# An antibody Fv against a bacterial cupin domain

A glutamate on a target loop is the most distinctive residue of this site: in the starting model, an antibody arginine pairs with it, a tyrosine hydrogen-bonds to it, and a proline rests against it. The target is a cupin domain-containing protein from Pseudomonadota, possibly one domain of a longer chain.

Target sequence: MNHVFQLGIQDALAKLPGPDPDNRHYEILFQRGTAELLVYAPKGTDEQEIHDRDEFYFITQGSGKFFDGEKVTEVGAGCALFVAAGVEHRFLDFSDDLSMWVVFYGPVGGERGTTSP

Starting antibody Fv: VH: DVQLQESGPSLVKPSQTLSLTCSVTGDPSPSDRWSWIRKFPGNRLEYMGYVNYGGSTSYNPSLKSRISITRDTSKNQYYLDLNSVTTEDTATYYCANMPGGYWGQGTLVTVSA VL: DIVLTQSPATLSVTPGNSVSLSCRASQSVYPILHWYQQKSHESPRLLIKYASTRVSGIPSRFSGSGSGTDFTLSINSVETEDFGMYFCQQRVSKGSTFGGGTKLEIK

All structures and binding effects here come from computation, and none has been measured. Numbering runs sequentially along each chain, without an antibody numbering scheme. Each variant is built on and compared with the baseline, the best design up to that point.

The glutamate is target Glu88. Initially, the light chain covers the neighbouring strands around target Phe67, Arg90 and Leu92, while the heavy chain meets the loops carrying target Glu70 and Ala85.

## 1. Heavy-chain Arg33→Trp and light-chain Arg91→Gln

Heavy-chain Arg33, in CDR-H1, forms a salt bridge with target Glu70 and a hydrogen bond to the backbone of Gly69. Light-chain Arg91, in CDR-L3, pairs with target Glu88.

For this variant, predicted affinity falls far below the baseline, and the model cannot place the antibody with confidence. Neither replacement is charged, so losing both salt bridges is the likely cause, though their individual shares are unknown.

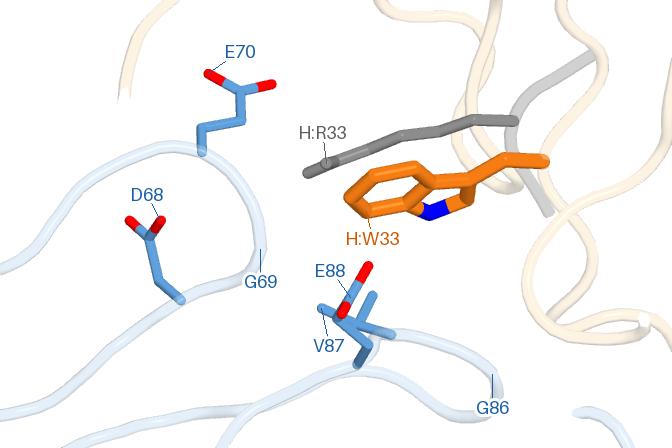
Heavy-chain Arg33→Trp is superposed near target Gly69, Glu70 and Glu88, with the old side chain gray, the new one orange and target residues blue. The close-ups each come from a single predicted structure, whose polar contacts are dashed; the discussion ignores those that don't recur across predictions.

## 2. Heavy-chain Pro30→Asn and Ser58→Ala

Heavy-chain Pro30, in CDR-H1, lies against target Gly109 and Arg112. Heavy-chain Ser58, in CDR-H2, has no persistent contact with the target.

The pair is predicted to enhance affinity and becomes the baseline. Heavy-chain Asn30 settles against target Ile50, while Ala58 remains out of contact. Removing the proline ring may let the loop find a better fit, but the two substitutions are not tested separately.

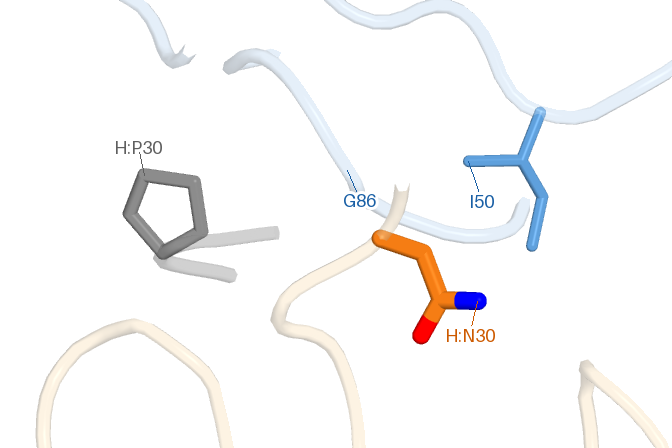
Heavy-chain Pro30→Asn is superposed beside target Ile50 and Gly86.

## 3. Heavy-chain Pro99→Met and light-chain Ile32→Tyr

Heavy-chain Pro99, in CDR-H3, rests on target Glu88. Light-chain Ile32, in CDR-L1, fits against target Phe67 and Leu92.

The modelled interaction loses a great deal of strength against the baseline, and no reliable pose emerges. Both replacements are larger, so crowding is plausible at either position. Methionine also gives up proline's restraint on the backbone.

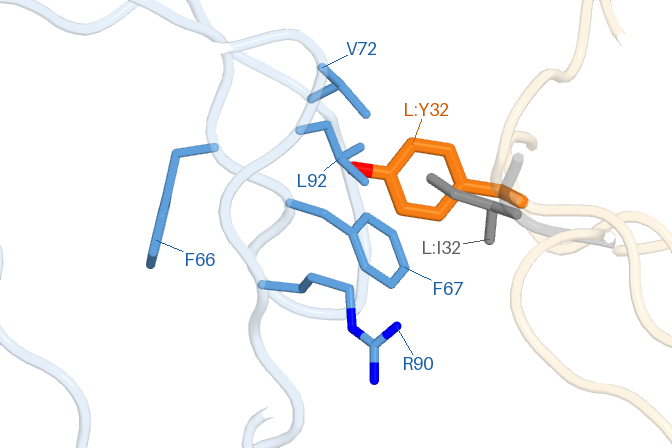
Light-chain Ile32→Tyr is superposed among target Phe67, Val72, Arg90 and Leu92.

## 4. Light-chain Val92→Thr

Light-chain Val92, in CDR-L3, only grazes target Phe67, Glu70 and Lys71.

Predicted affinity drops steeply, leaving the binding geometry uncertain. Threonine has nearly the shape of valine, with a hydroxyl replacing a methyl, and such faint contacts do not explain so large an effect. The position may need to be nonpolar, perhaps to support the loop beside light-chain Arg91.

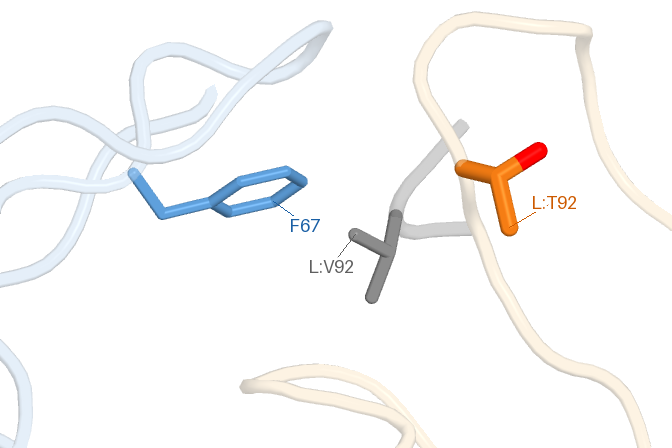
Light-chain Val92→Thr is superposed next to target Phe67.

## 5. Light-chain Tyr30→Asp

The ring of light-chain Tyr30, in CDR-L1, spreads across target Lys65, Val72 and Leu92.

This is computed to be a strongly affinity-reducing change, with no dependable docking arrangement. Aspartate could in principle pair with the lysine, but it is short and costly to strip of water. The patch probably needs a broad surface to cover its valine and leucine.

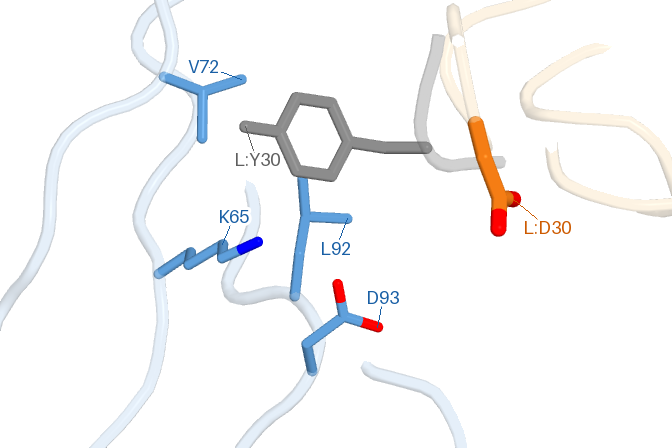
Light-chain Tyr30→Asp is shown with target Lys65, Val72, Leu92 and Asp93.

## 6. Heavy-chain Tyr53→Ile and light-chain Pro31→Gln

Heavy-chain Tyr53, in CDR-H2, leans on target Ala84 and Val87. Light-chain Pro31, in CDR-L1, contacts target Leu92.

The predicted interaction keeps about the strength of the baseline, which is retained. Heavy-chain Ile53 makes no lasting contact, while light-chain Gln31 hydrogen-bonds to target Asp93. The new bond may offset the lost packing, or neither position may contribute much here.

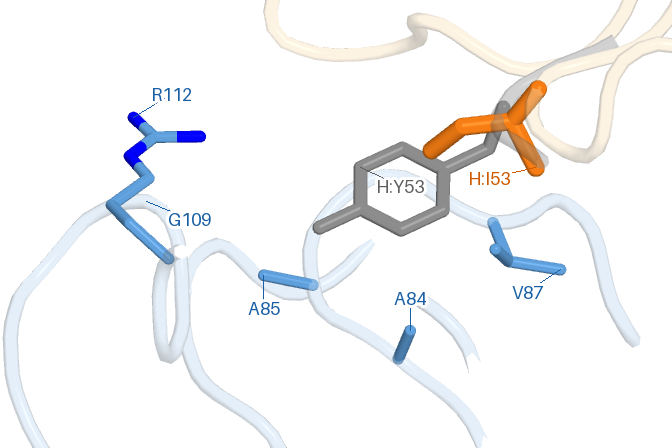
Heavy-chain Tyr53→Ile is shown with target Ala84, Val87 and Arg112.

## 7. Heavy-chain Asn30→Thr and light-chain Thr53→Glu

Heavy-chain Asn30 sits against target Ile50. Light-chain Thr53, in CDR-L2, just reaches target Glu47.

Predicted affinity rises, and both substitutions pass into the baseline. Heavy-chain Thr30 only brushes target Ile50 and Gly86, but light-chain Glu53 forms a salt bridge with target Arg90 and lies against Glu47. The backbone of heavy-chain Pro28 also gains a hydrogen bond to target Arg112.

The salt bridge is the most appealing explanation, although it is not isolated. Two like-charge approaches come with it: light-chain Glu53 near target Glu47, and light-chain Lys49 near target Arg90. Since that lysine pairs with target Glu49 in the starting model, a network of alternating charges may absorb the repulsion.

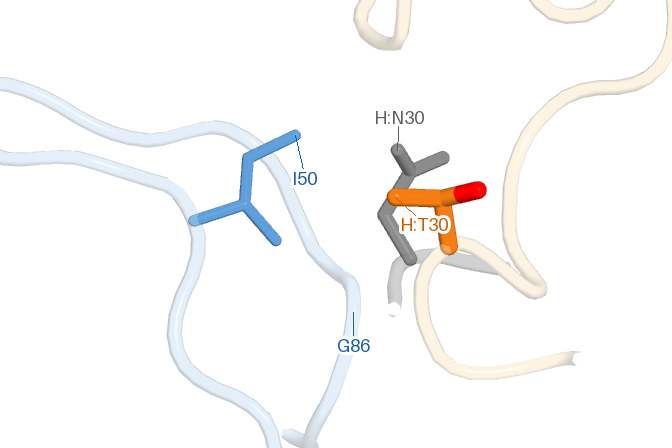
Heavy-chain Asn30→Thr is shown beside target Ile50 and Gly86.

## 8. Heavy-chain Asp32→Pro and light-chain Pro31→Leu

Heavy-chain Asp32, in CDR-H1, lies against target Val87, and light-chain Pro31 against target Leu92.

Together these are predicted to reduce affinity. Heavy-chain Pro32 has no stable contact, and light-chain Leu31 trades target Leu92 for a glancing touch on Thr45. Either loss could be responsible, and adding or removing a proline may also reshape each loop.

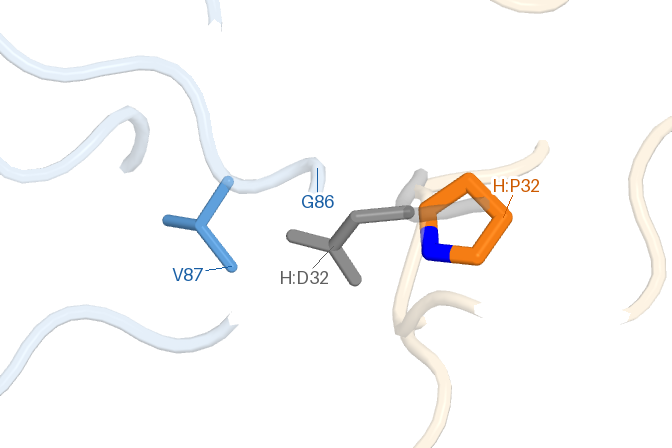
Heavy-chain Asp32→Pro is shown with target Gly86 and Val87.

## 9. Heavy-chain Asp32→Val and Asn52→His

Heavy-chain Asp32 again starts against target Val87, while heavy-chain Asn52, in CDR-H2, is marginally in touch with target Glu70.

The computed interaction loses strength against the baseline. Heavy-chain Val32 contacts target Gly86 and Val87, His52 makes no consistent contact, and light-chain Lys94 gains a salt bridge to target Glu70. These contacts do not account for the decline. The aspartate may help organize its own loop, or the histidine may fit poorly.

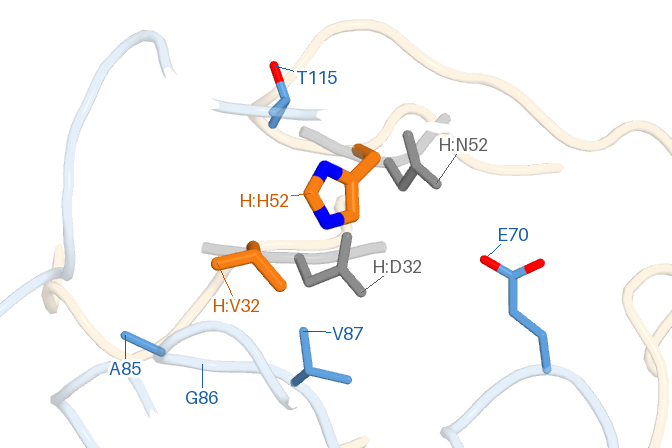
Heavy-chain Asp32→Val and Asn52→His are shown with target Glu70, Gly86 and Val87.

## 10. Heavy-chain Ser29→Ala and light-chain Glu53→Tyr

Heavy-chain Ser29, in CDR-H1, skims target Asp52 and Gly86. Light-chain Glu53 bridges to target Arg90 from its place beside Glu47.

Predicted affinity falls relative to the baseline. Heavy-chain Ala29 loses touch with the target, and light-chain Tyr53 only grazes target Glu47 and Glu49. Both like-charge approaches disappear, but so do the salt bridge and the hydrogen bond from heavy-chain Pro28 to target Arg112. This fits the bridge being worth its accompanying repulsion, though the serine substitution may contribute.

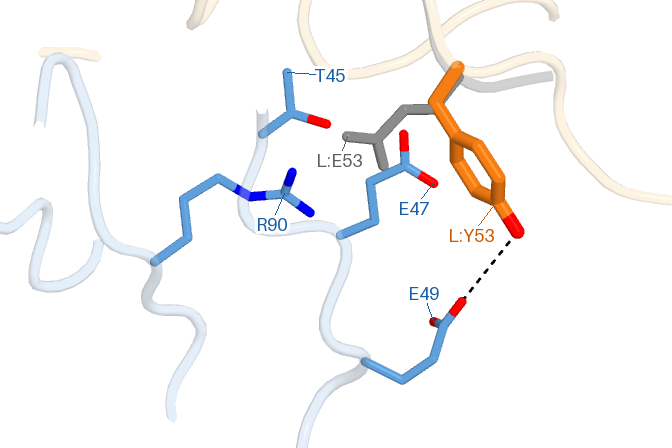
Light-chain Glu53→Tyr is shown with target Glu47, Glu49 and Arg90.

## 11. Heavy-chain Pro28→Thr

Heavy-chain Pro28, in CDR-H1, hydrogen-bonds through its backbone to target Arg112.

The substitution is predicted to enhance affinity and joins the baseline. Heavy-chain Thr28 itself keeps only a slight contact with the arginine. The gains lie elsewhere: heavy-chain Thr30 and Pro99 both pack against target Ile50, and light-chain Lys94 forms a salt bridge with target Glu70. The benefit therefore looks indirect, perhaps because a less constrained loop lets the whole Fv seat better.

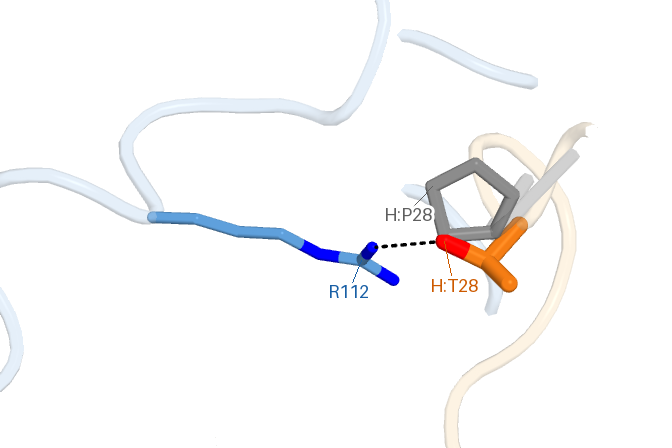
Heavy-chain Pro28→Thr is shown beside target Arg112.

## 12. Light-chain Ile32→Phe

Light-chain Ile32 occupies the nonpolar spot against target Phe67 and Leu92.

The modelled interaction is far weaker than that of the baseline, and the antibody finds no convincing pose. An aromatic ring here is thus enough to do the damage, without the hydroxyl or the second substitution of variant 3. The space probably suits a compact branched side chain and cannot accommodate a ring.

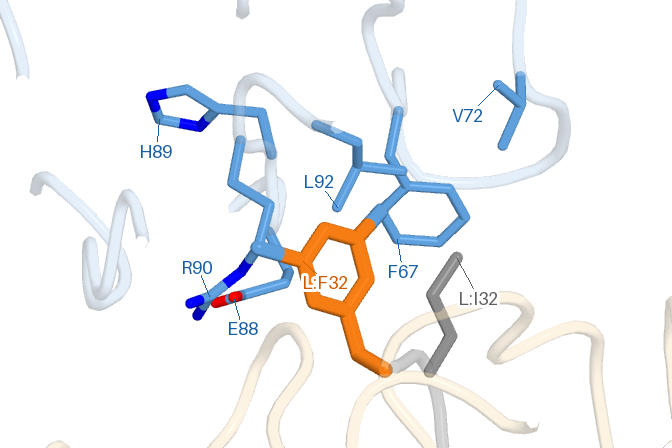
Light-chain Ile32→Phe is superposed among target Phe67, Val72, Arg90 and Leu92.

## 13. Heavy-chain Thr30→Asn

In the current baseline, heavy-chain Thr30 lies against target Ile50 and Asp52.

Predicted affinity stays about level, and threonine is kept. Heavy-chain Asn30 retains the packing with target Asp52 but not Ile50, while heavy-chain Ser29 picks up target Val108. Either small polar residue seems to serve. That points toward light-chain Glu53 as the source of the gain in variant 7, although the background has since changed.

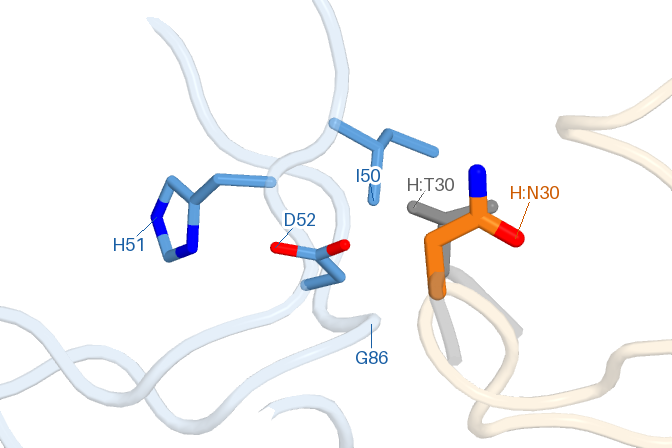
Heavy-chain Thr30→Asn is shown with target Ile50, His51 and Asp52.

## 14. Heavy-chain Pro99→Arg and light-chain Pro31→Tyr

Heavy-chain Pro99 now rests on target Ile50 and Glu88, and light-chain Pro31 on target Leu92.

The combination is computed to reduce affinity sharply, and the pose shifts. Heavy-chain Arg99 keeps target Ile50 and hydrogen-bonds to the backbone of Gly86, without pairing with Glu88. Light-chain Tyr31 contacts target Thr45, Arg90 and Leu92 and bonds to the backbone of Asp46.

Meanwhile, heavy-chain Thr30 loses target Ile50 and Asp52, and heavy-chain Ser31 exchanges its hydrogen bond to target Arg112 for one to Ala85. The bulkier side chains seem to make their new contacts at the expense of the overall fit, though either could be the main cause.

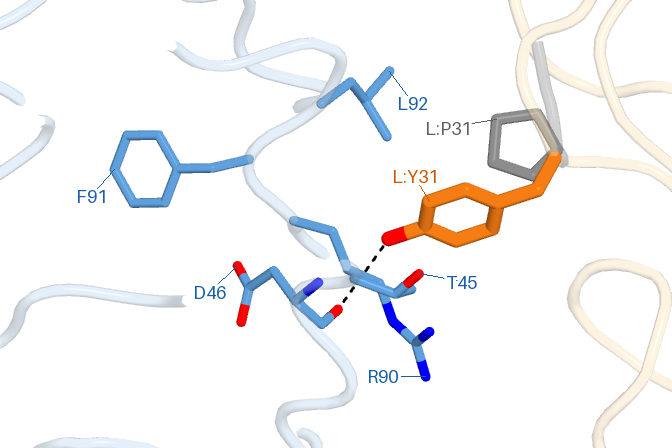
Light-chain Pro31→Tyr is shown with target Thr45, Asp46, Arg90 and Leu92.

## 15. Heavy-chain Asp32→Tyr and light-chain Ser93→Thr

Heavy-chain Asp32 sits against target Gly86 and Val87. Light-chain Ser93, in CDR-L3, lightly touches target Glu70.

The predicted interaction loses strength against the baseline. Both new residues keep their predecessors' contacts, but heavy-chain Thr30 no longer packs on target Ile50, nor heavy-chain Arg33 on target Gly69. Proline, valine and tyrosine at heavy-chain position 32 have all accompanied a decline. That suggests the aspartate supports the loop's shape, although each came with a second substitution.

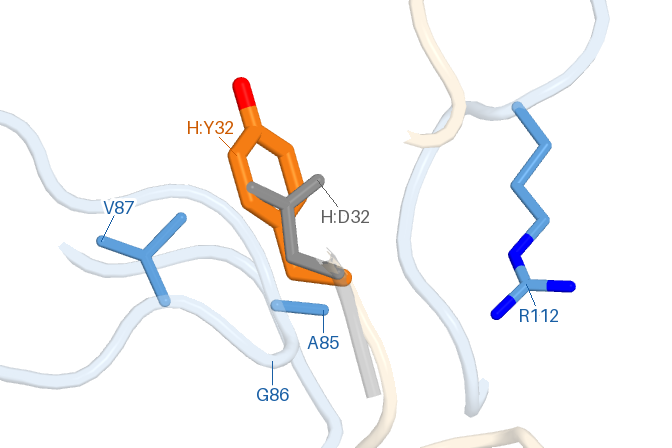
Heavy-chain Asp32→Tyr is shown with target Ala85, Gly86, Val87 and Arg112.

## What this target wants from a binder

The best design is variant 11, which carries heavy-chain Pro28→Thr, Pro30→Thr and Ser58→Ala with light-chain Thr53→Glu. Its predicted binding is far better than that of the starting Fv, and its interface is modelled with confidence.

Final sequences: VH: DVQLQESGPSLVKPSQTLSLTCSVTGDTSTSDRWSWIRKFPGNRLEYMGYVNYGGSTAYNPSLKSRISITRDTSKNQYYLDLNSVTTEDTATYYCANMPGGYWGQGTLVTVSA VL: DIVLTQSPATLSVTPGNSVSLSCRASQSVYPILHWYQQKSHESPRLLIKYASERVSGIPSRFSGSGSGTDFTLSINSVETEDFGMYFCQQRVSKGSTFGGGTKLEIK

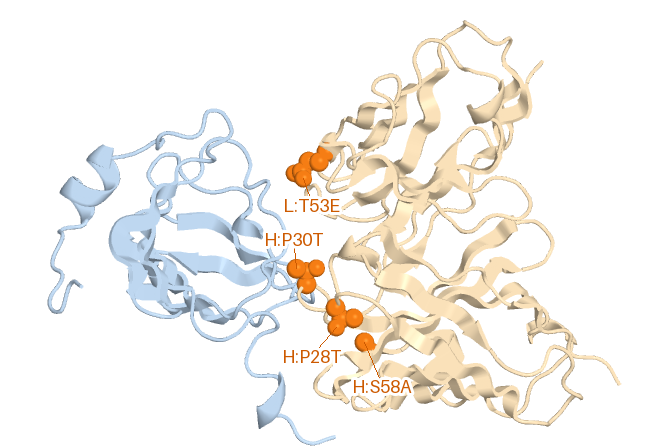
The whole final complex is shown with the target pale blue, the binder pale orange and the side chains that differ from the start as orange spheres.

The predictions favor positive charge and hydrogen-bond donors opposite two target glutamates. Heavy-chain Arg33 and Tyr50, together with light-chain Lys94, engage target Glu70, while light-chain Arg91 and Tyr50 engage target Glu88. Nearby, they favor an acid at light-chain position 53 to meet target Arg90, alongside the pair between light-chain Lys49 and target Glu49.

Over target Phe67, Val72 and Leu92, they favor closely matched nonpolar surfaces: the ring of light-chain Tyr30, the compact Ile32, and Val92 at the margin. In CDR-H1, they favor small polar residues in place of the prolines at heavy-chain positions 28 and 30, with Asp32 tentatively retained.

The clearest things to avoid, by these predictions, are an aromatic ring at light-chain position 32, aspartate at light-chain 30 and threonine at light-chain 92. Removing both anchoring arginines, or enlarging heavy-chain Pro99 and light-chain Pro31, also looks costly, though that evidence comes only from paired substitutions.